# Computed effects of replacements in a nanobody against a nuclear transport factor 2 family protein

The target was a nuclear transport factor 2 family protein from Paracoccaceae.

Target sequence: MQYSEVIAQMKRRADCLLRGDLDNLVKEYVFPFPVDLLSTRLVVCNPEDGRAMLDLQRKSLIERGVTTLHPEVTAIDLPRTGRLRIWVDWHEMAPTQDAVRVSSAVYYCSVHGGQLKFEMINYVRLSMPEMQPQFAALALSA

Starting nanobody, numbered sequentially along the chain, as is the target: EVQLVESGGGLVQAGGSLRLSCVASGIDFDDISMAWYRQPPGNERDWVATIGRDRKYYADSVKGRFTVSRDNAKNTLYLQMNSLEPEDTATYYCWDNDNYIWGQGTLVTVSS

Predicted structure:
């Protein structure tokens, strides 16, 4: 899978997130789904909790006036056949804010039928560290 | 060389029961989270059930009919399927979150 195809899929995911098309995003995850939030691992065990996590993320972005979430794919690695690791810096574009907030994540993926399926996310930099307790509450349902 | 092997699929009439097994090799079964998925003919793979350390989770379509369980001593994950319906027809896969590996699948066909 080429850089341009990965970038296009990440842009589509950002657009889906902001417009609230969460059911399609959840289908791209494989459950149980680990999310590392800096030093804390949370495990999202089912699609309903995955949707709730995405909705919290969406609502936080909208509340902060974010209108565009731009992915900068900084690296792609092929650790083994059928798997990808994807490094993404997410730039939050809000017309009402002077500074752009950035999250940095590593996505662990497989490819099925030309589509990425996300098996784990490691957030190494959070734009919204204040939301960490709310995400943790969702994962406790595990 | 981690492997997951599903078995126990077959042809069953509506209202019937089947028990699927997923035997793991090369894995430490303690404290891992595992799931069952199914892929109906011509459709995407759908989540069915998750078993974590302390809790079990089920898709709404199978709640009350399916039970996920495991035997750590035998490195085996189970799916007990009762009150089967034709829409349960699918290839069933086990998923190991810890090693990011799928089994090869076992076919379940439910006739009306």
């Amino acid at each position: 899978m080429q850089y341009s195809e990965v970038i296009a899929q990440m842009k589509r995911r950002a657009d889906c997130l902001l417009r609230g098309d969460l059911d399609n995003l959840v289908k791209e995850y494989v459950f149980p789904f680990p999310v590392d939030l800096l030093s804390t691992r949370l495990v999202v065990c089912n699609p309903e909790d995955g949707r709730a996590m995405l909705d919290l993320q969406r609502k936080s972005l909208i509340e902060r006036g974010v209108t565009t979430l731009h992915p900068e794919v900084t690296a792609i690695d092929l650790p083994r056949t059928g798997r990808l690791r994807i490094w993404v810096d997410w730039h939050e574009m809000a017309p009402t804010q002077d500074a752009v907030r950035v999250s940095s994540a590593v996505y662990y993926c497989s490819v099925h039928g030309g589509q990425l399926k996300f098996e784990m996310i490691n957030y190494v930099r959070l734009s919204m560290p204040e939301m960490q307790p709310q995400f943790a509450a969702l994962a406790l349902s595990a | 060389e981690v492997q997951l092997v599903e078995s126990g699929g077959g042809l069953v009439q509506a209202g019937g029961s089947l028990r699927l097994s997923c035997v793991a090799s090369g894995i430490d079964f303690d404290d891992i989270s595992m799931a069952w998925y199914r892929q109906p003919p011509g459709n995407e793979r759908d989540w069915v059930a998750t078993i974590g350390r302390d809790r079990k989770y089920y898709a709404d379509s199978v709640k009350g009919r399916f039970t996920v369980s495991r035997d750590n001593a035998k490195n085996t994950l189970y799916l007990q399927m009762n009150s089967l319906e034709p829409e349960d027809t699918a290839t069933y896969y086990c998923w190991d979150n810890d090693n990011y590996i799928w089994g090869q699948g076992t076919l379940v066909t439910v006739s009306s």

All structures and effects described here were calculated from modelled interfaces, and none was tested by experiment.

## CDR2 against the target's C45–N46 and C-terminal loops

The first variant carried Y57->L in CDR2, and its computed binding went down sharply. In the starting design, Y57 packed on target C45, N46, S141 and A142, and its side chain hydrogen-bonded to the backbone of S141 and A142. With L57 the model gave no dependable placement, so no new contacts could be read. Leucine has neither an aromatic ring nor a polar group, which probably left this site poorly served. The starting design remained the incumbent.

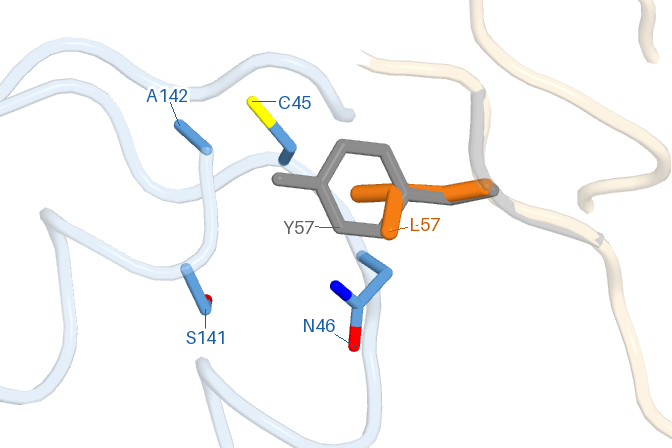
Close-up of Y57->L laid onto the earlier design's pose, with the old side chain in gray, the new one in orange and target residues C45, N46, S141 and A142 in blue. These views use one predicted model apiece and draw its polar contacts as dashes; a bond that most other predictions lack is treated as absent in the text.

The next variant placed arginine at the same position, Y57->R, and was disfavored by the calculation, though less severely. R57 formed a salt bridge with target D49 and packed on L140, but the tyrosine's contacts were gone and the binder shifted. Y37 lost its hydrogen bond to the backbone of F31, while W47 exchanged packing on P47 for packing on C45. The new charge pairing presumably did not repay the loss of the aromatic side chain. The starting design was kept.

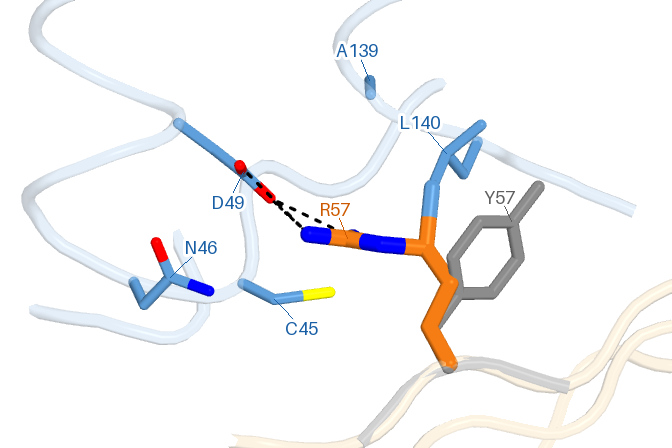
Close-up of Y57->R, the old binder laid onto the new pose, with target residues C45, N46, D49, A139 and L140.

## CDR3 against P32, P34 and the strand residues R83, Y108 and E119

N97->S, in CDR3, was predicted to bind much more tightly. Both the old asparagine and the new serine packed on target P32 and P34, so the listed contacts did not account for the gain. One possible reason is size: serine is smaller and may have fitted more easily beside the two prolines. This variant became the incumbent.

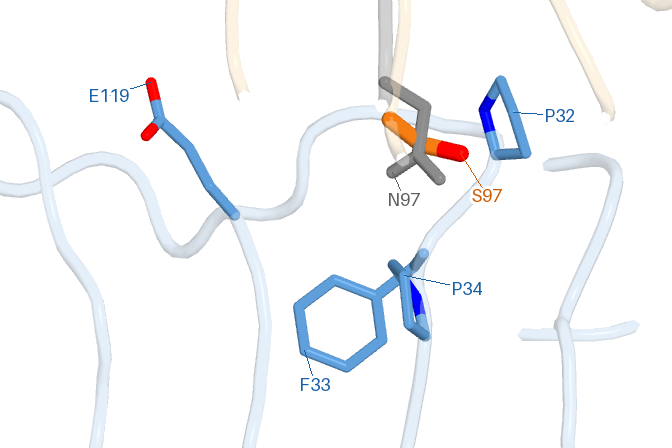
Close-up of N97->S, with target residues P32, F33, P34 and E119.

Y100->R, also in CDR3, was favored by the calculation. Y100 had packed on target E119 and M120, and its backbone had hydrogen-bonded to R83. R100 kept that backbone bond, packed on Y108 and E119, and added a salt bridge with E119. It also lay close to R80 and R83, which carry the same charge. With attraction and repulsion both present, the contacts left the source of the improvement open. S97 and R100 were carried forward together.

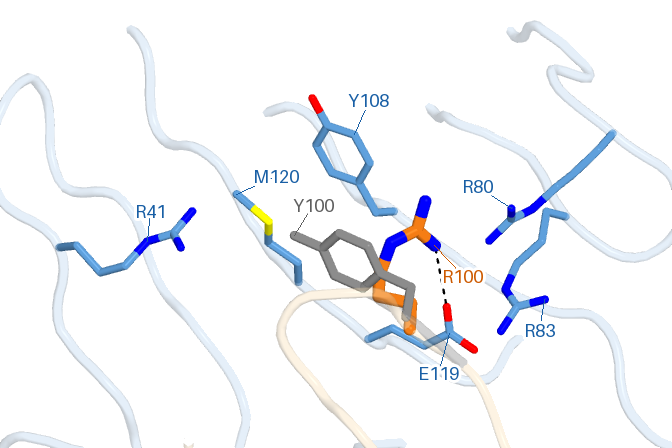
Close-up of Y100->R, with target residues R41, R80, R83, Y108, E119 and M120.

R100->L then left predicted affinity essentially unchanged. L100 gave up the salt bridge with E119 but also removed the like charge near R80 and R83. It retained the backbone hydrogen bond to R83 and packed on Y108, E119 and M120, while W95 gained packing on P32 and a hydrogen bond to its backbone. The lost attraction and the relieved repulsion may roughly have cancelled. The incumbent kept R100.

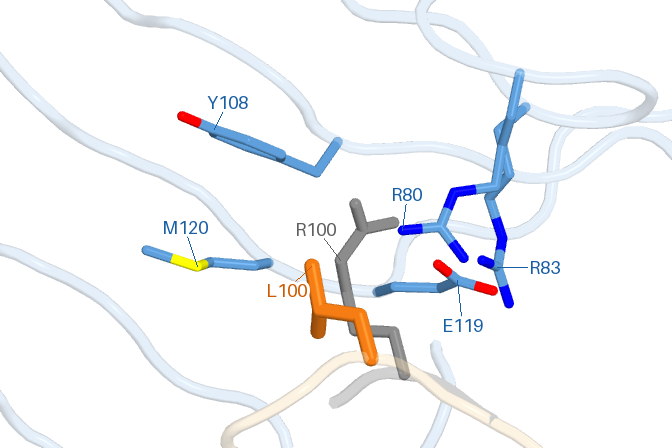
Close-up of R100->L, with target residues R80, R83, Y108, E119 and M120.

For S97->P, the calculation found about the same binding as before. P97 packed on target P32 and P34 just as S97 had, and R100 no longer lay close to R80. Proline is still fairly compact, which may be why it was tolerated. S97 stayed in the incumbent.

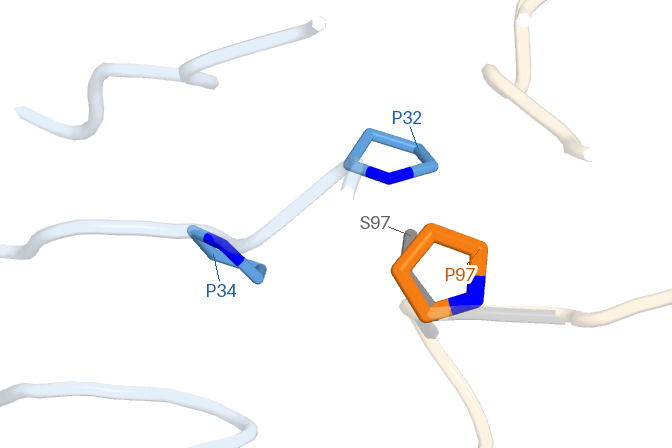
Close-up of S97->P, with target residues P32 and P34.

## The aromatic position in CDR2

Y57->F made no material difference to the modelled interface. In this incumbent, Y57 packed on target C45 and N46, without the hydrogen bonds to S141 and A142 seen in the starting design. F57 kept both packing contacts and added A142. The replacement removes only a hydroxyl group, so the ring was probably the more important feature here. The incumbent was unchanged.

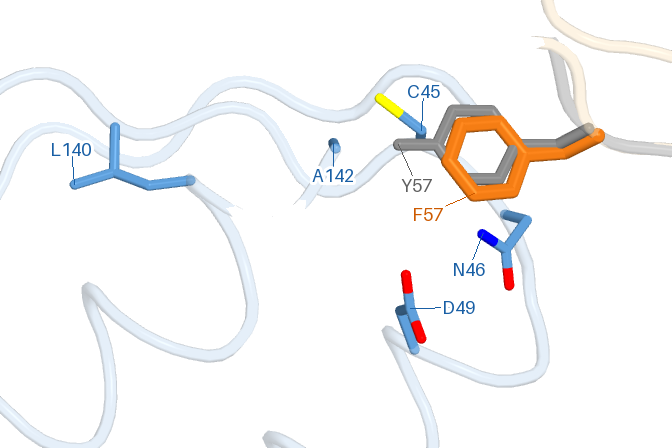
Close-up of Y57->F, with target residues C45, N46, D49, L140 and A142.

## CDR3 again, at positions 97 and 100

With S97->F, the modelled interface deteriorated severely. S97 had packed on target P32 and P34, whereas the phenylalanine variant had no reliable predicted pose from which to read contacts. The much larger side chain may have been too bulky for this site. Serine was retained.

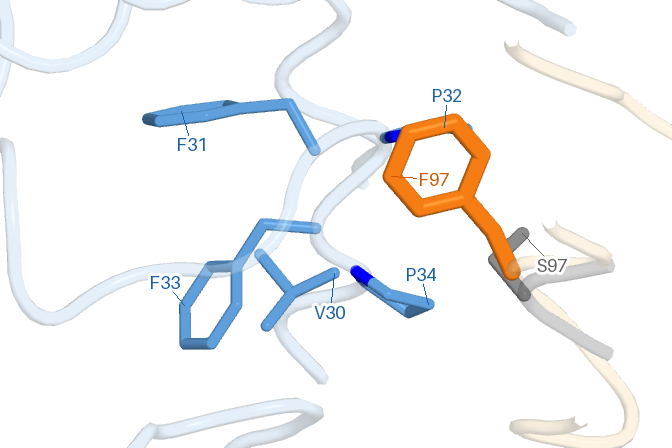
Close-up of S97->F laid onto the earlier design's pose, with target residues V30, F31, P32, F33 and P34.

S97->L was likewise predicted to bind far more weakly. Again the model could not place the binder with confidence, so the fate of the packing on P32 and P34 was unknown. Leucine is smaller than phenylalanine but still considerably larger than serine, and its bulk may have been the difficulty. The incumbent did not change.

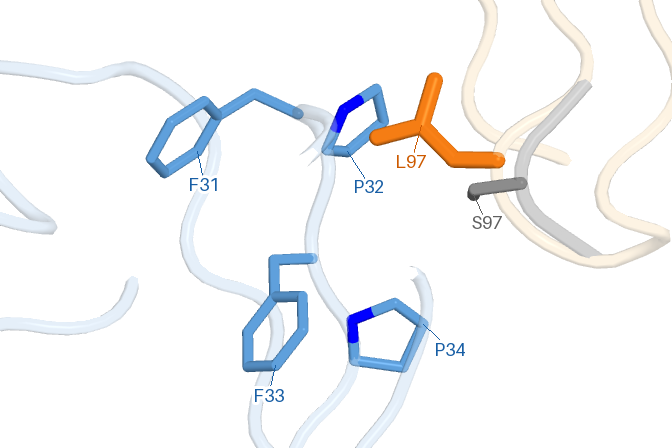
Close-up of S97->L laid onto the earlier design's pose, with target residues F31, P32, F33 and P34.

R100->E caused a large drop in predicted affinity. The binder took up a different pose, in which E100 hydrogen-bonded to the backbone of target M1 and the former contacts with R83, Y108 and E119 were lost. An acidic side chain in the old position would probably have been repelled by E119, although R80 and R83 might have attracted it. R100 was kept.

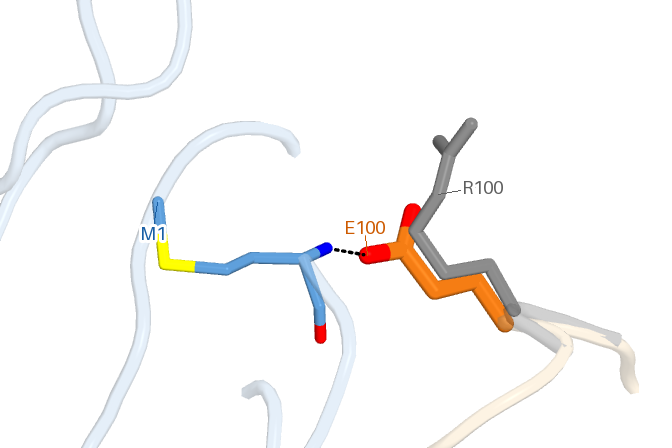
Close-up of R100->E, the old binder laid onto the new pose, with target residue M1.

## CDR1 beside F31 and P32

A35->E, in CDR1, was strongly disfavored by the calculation. A35 had made only slight contact with target F31 and P32, and with E35 no trustworthy pose emerged. Glutamate is both larger than alanine and charged, a likely poor match for these nonpolar neighbors. Alanine stayed in the incumbent.

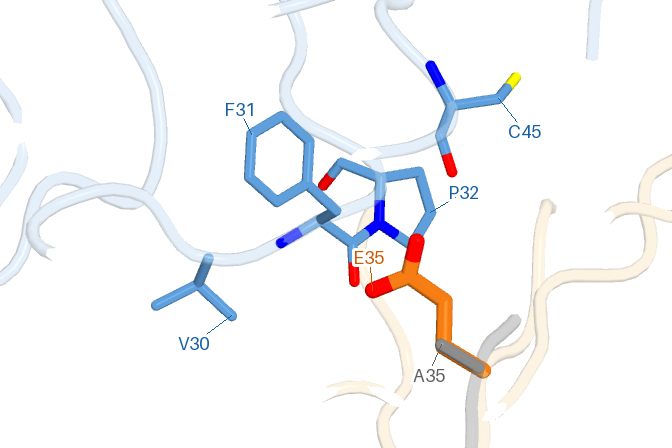
Close-up of A35->E laid onto the earlier design's pose, with target residues V30, F31, P32 and C45.

## A CDR3 residue away from the target

I101->V, in CDR3, left computed binding much as it was. Neither side chain made a steady contact with the target, and the two are similar in size and nonpolar character, so a small effect was unsurprising. R100 no longer lay close to R80, but no clear benefit accompanied that change. I101 remained.

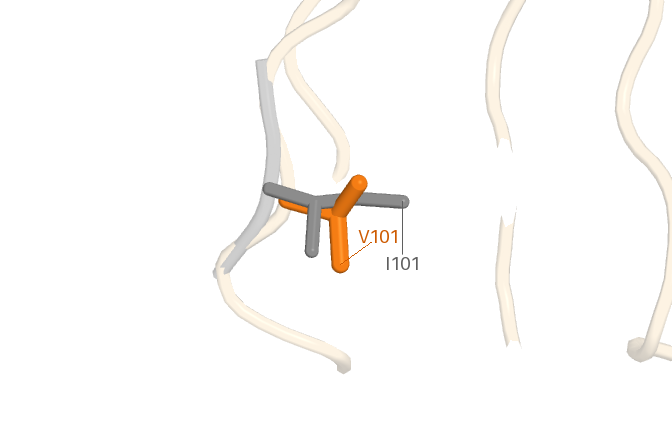
Close-up of I101->V, with no target residue close enough to be drawn.

## CDR2 beside V43 and L140

G52->I, in CDR2, improved the modelled interface. G52 had made no steady contact with the target, whereas I52 packed on V43 and L140. R53 also gained a side-chain hydrogen bond to the backbone of S141. In exchange, S97 lost its packing on P34, and R100 was no longer close to R80. The new nonpolar contact was a plausible source of the gain. The incumbent now combined S97, R100 and I52.

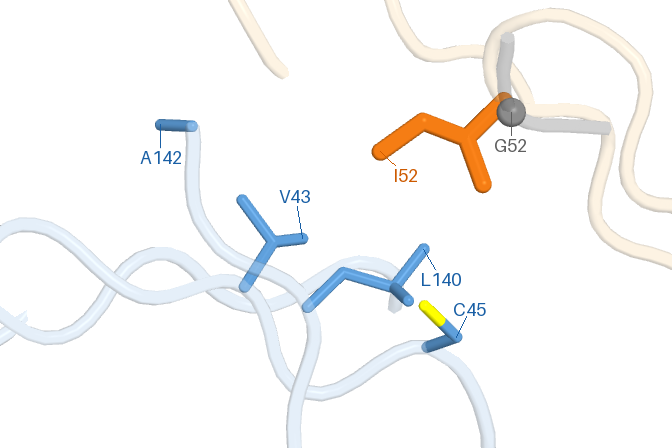
Close-up of G52->I, with target residues V43, C45, L140 and A142.

## Positions 97 and 57 in the updated incumbent

S97->G brought little change in predicted affinity. S97 had packed on target P32, while G97 only grazed P32 and P34. That so little contact sufficed suggests that a small residue mattered more here than extensive packing. Serine was kept.

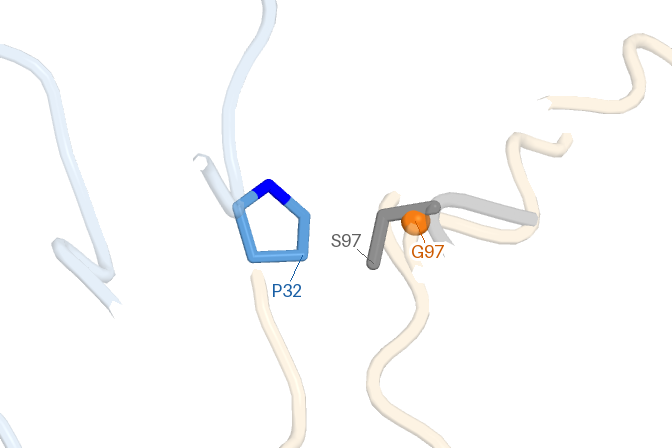
Close-up of S97->G, with target residue P32.

Y57->F, now tried alongside I52, was again computed to bind about as well as the incumbent. Both Y57 and F57 packed on target C45 and N46, consistent with the ring being the useful part of the side chain. Tyrosine stayed.

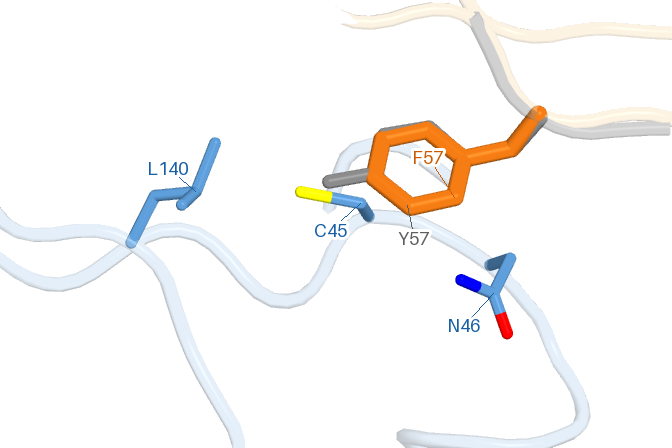
Close-up of Y57->F in the updated incumbent, with target residues C45, N46 and L140.

S97->N was predicted to bind far more weakly. N97 made only marginal contact with V30, F31 and P32, and the binder shifted. T50 lost packing on C45, R55 on L140 and R100 on R83. Asparagine's greater size may have disturbed the fit, although the contacts did not show where the shift began. The incumbent stood.

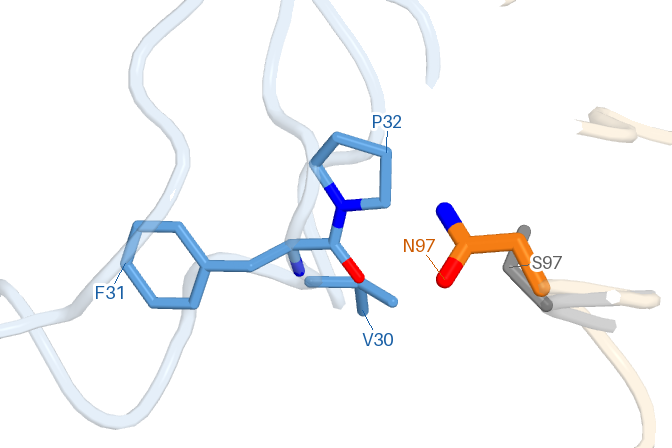
Close-up of S97->N, the old binder laid onto the new pose, with target residues V30, F31 and P32.

## The best design overall

The best design carried N97->S, Y100->R and G52->I, and was predicted to bind far more tightly than the starting nanobody.

Final sequence: EVQLVESGGGLVQAGGSLRLSCVASGIDFDDISMAWYRQPPGNERDWVATIIRDRKYYADSVKGRFTVSRDNAKNTLYLQMNSLEPEDTATYYCWDSDNRIWGQGTLVTVSS

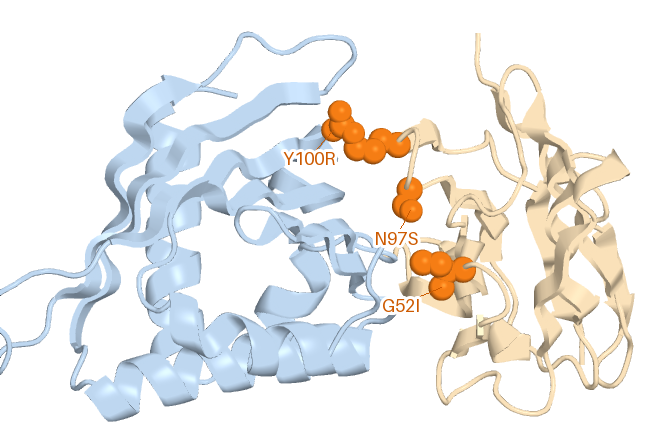
The whole final complex, with the target in pale blue, the binder in pale orange and the side chains that differ from the start as orange spheres.

## What this target wants from a binder

The predictions favored an aromatic side chain at position 57, against target C45 and N46. Tyrosine and phenylalanine were interchangeable in the later designs, while leucine and arginine were disfavored in the starting one.

At position 97, beside P32, they favored a compact residue: serine, glycine and proline performed alike, whereas asparagine, leucine and phenylalanine did much worse. At position 100, near R83, Y108 and E119, arginine and leucine were about equal. The salt bridge with E119 therefore seemed dispensable, but glutamate was a residue to avoid.

A nonpolar side chain at position 52 was favored for reaching V43 and L140, though only isoleucine was tried and R53 gained a contact at the same time. Position 35 was best left small and uncharged, on the evidence of one replacement.

Other modelled contacts were never tested by replacement. They included Y37 with V30 and F31, W47 with N46 and P47, T50 with P32 and C45, W95 with V30 and E119, and E44 with K117. Keeping them would be prudent, but their individual importance remained unknown.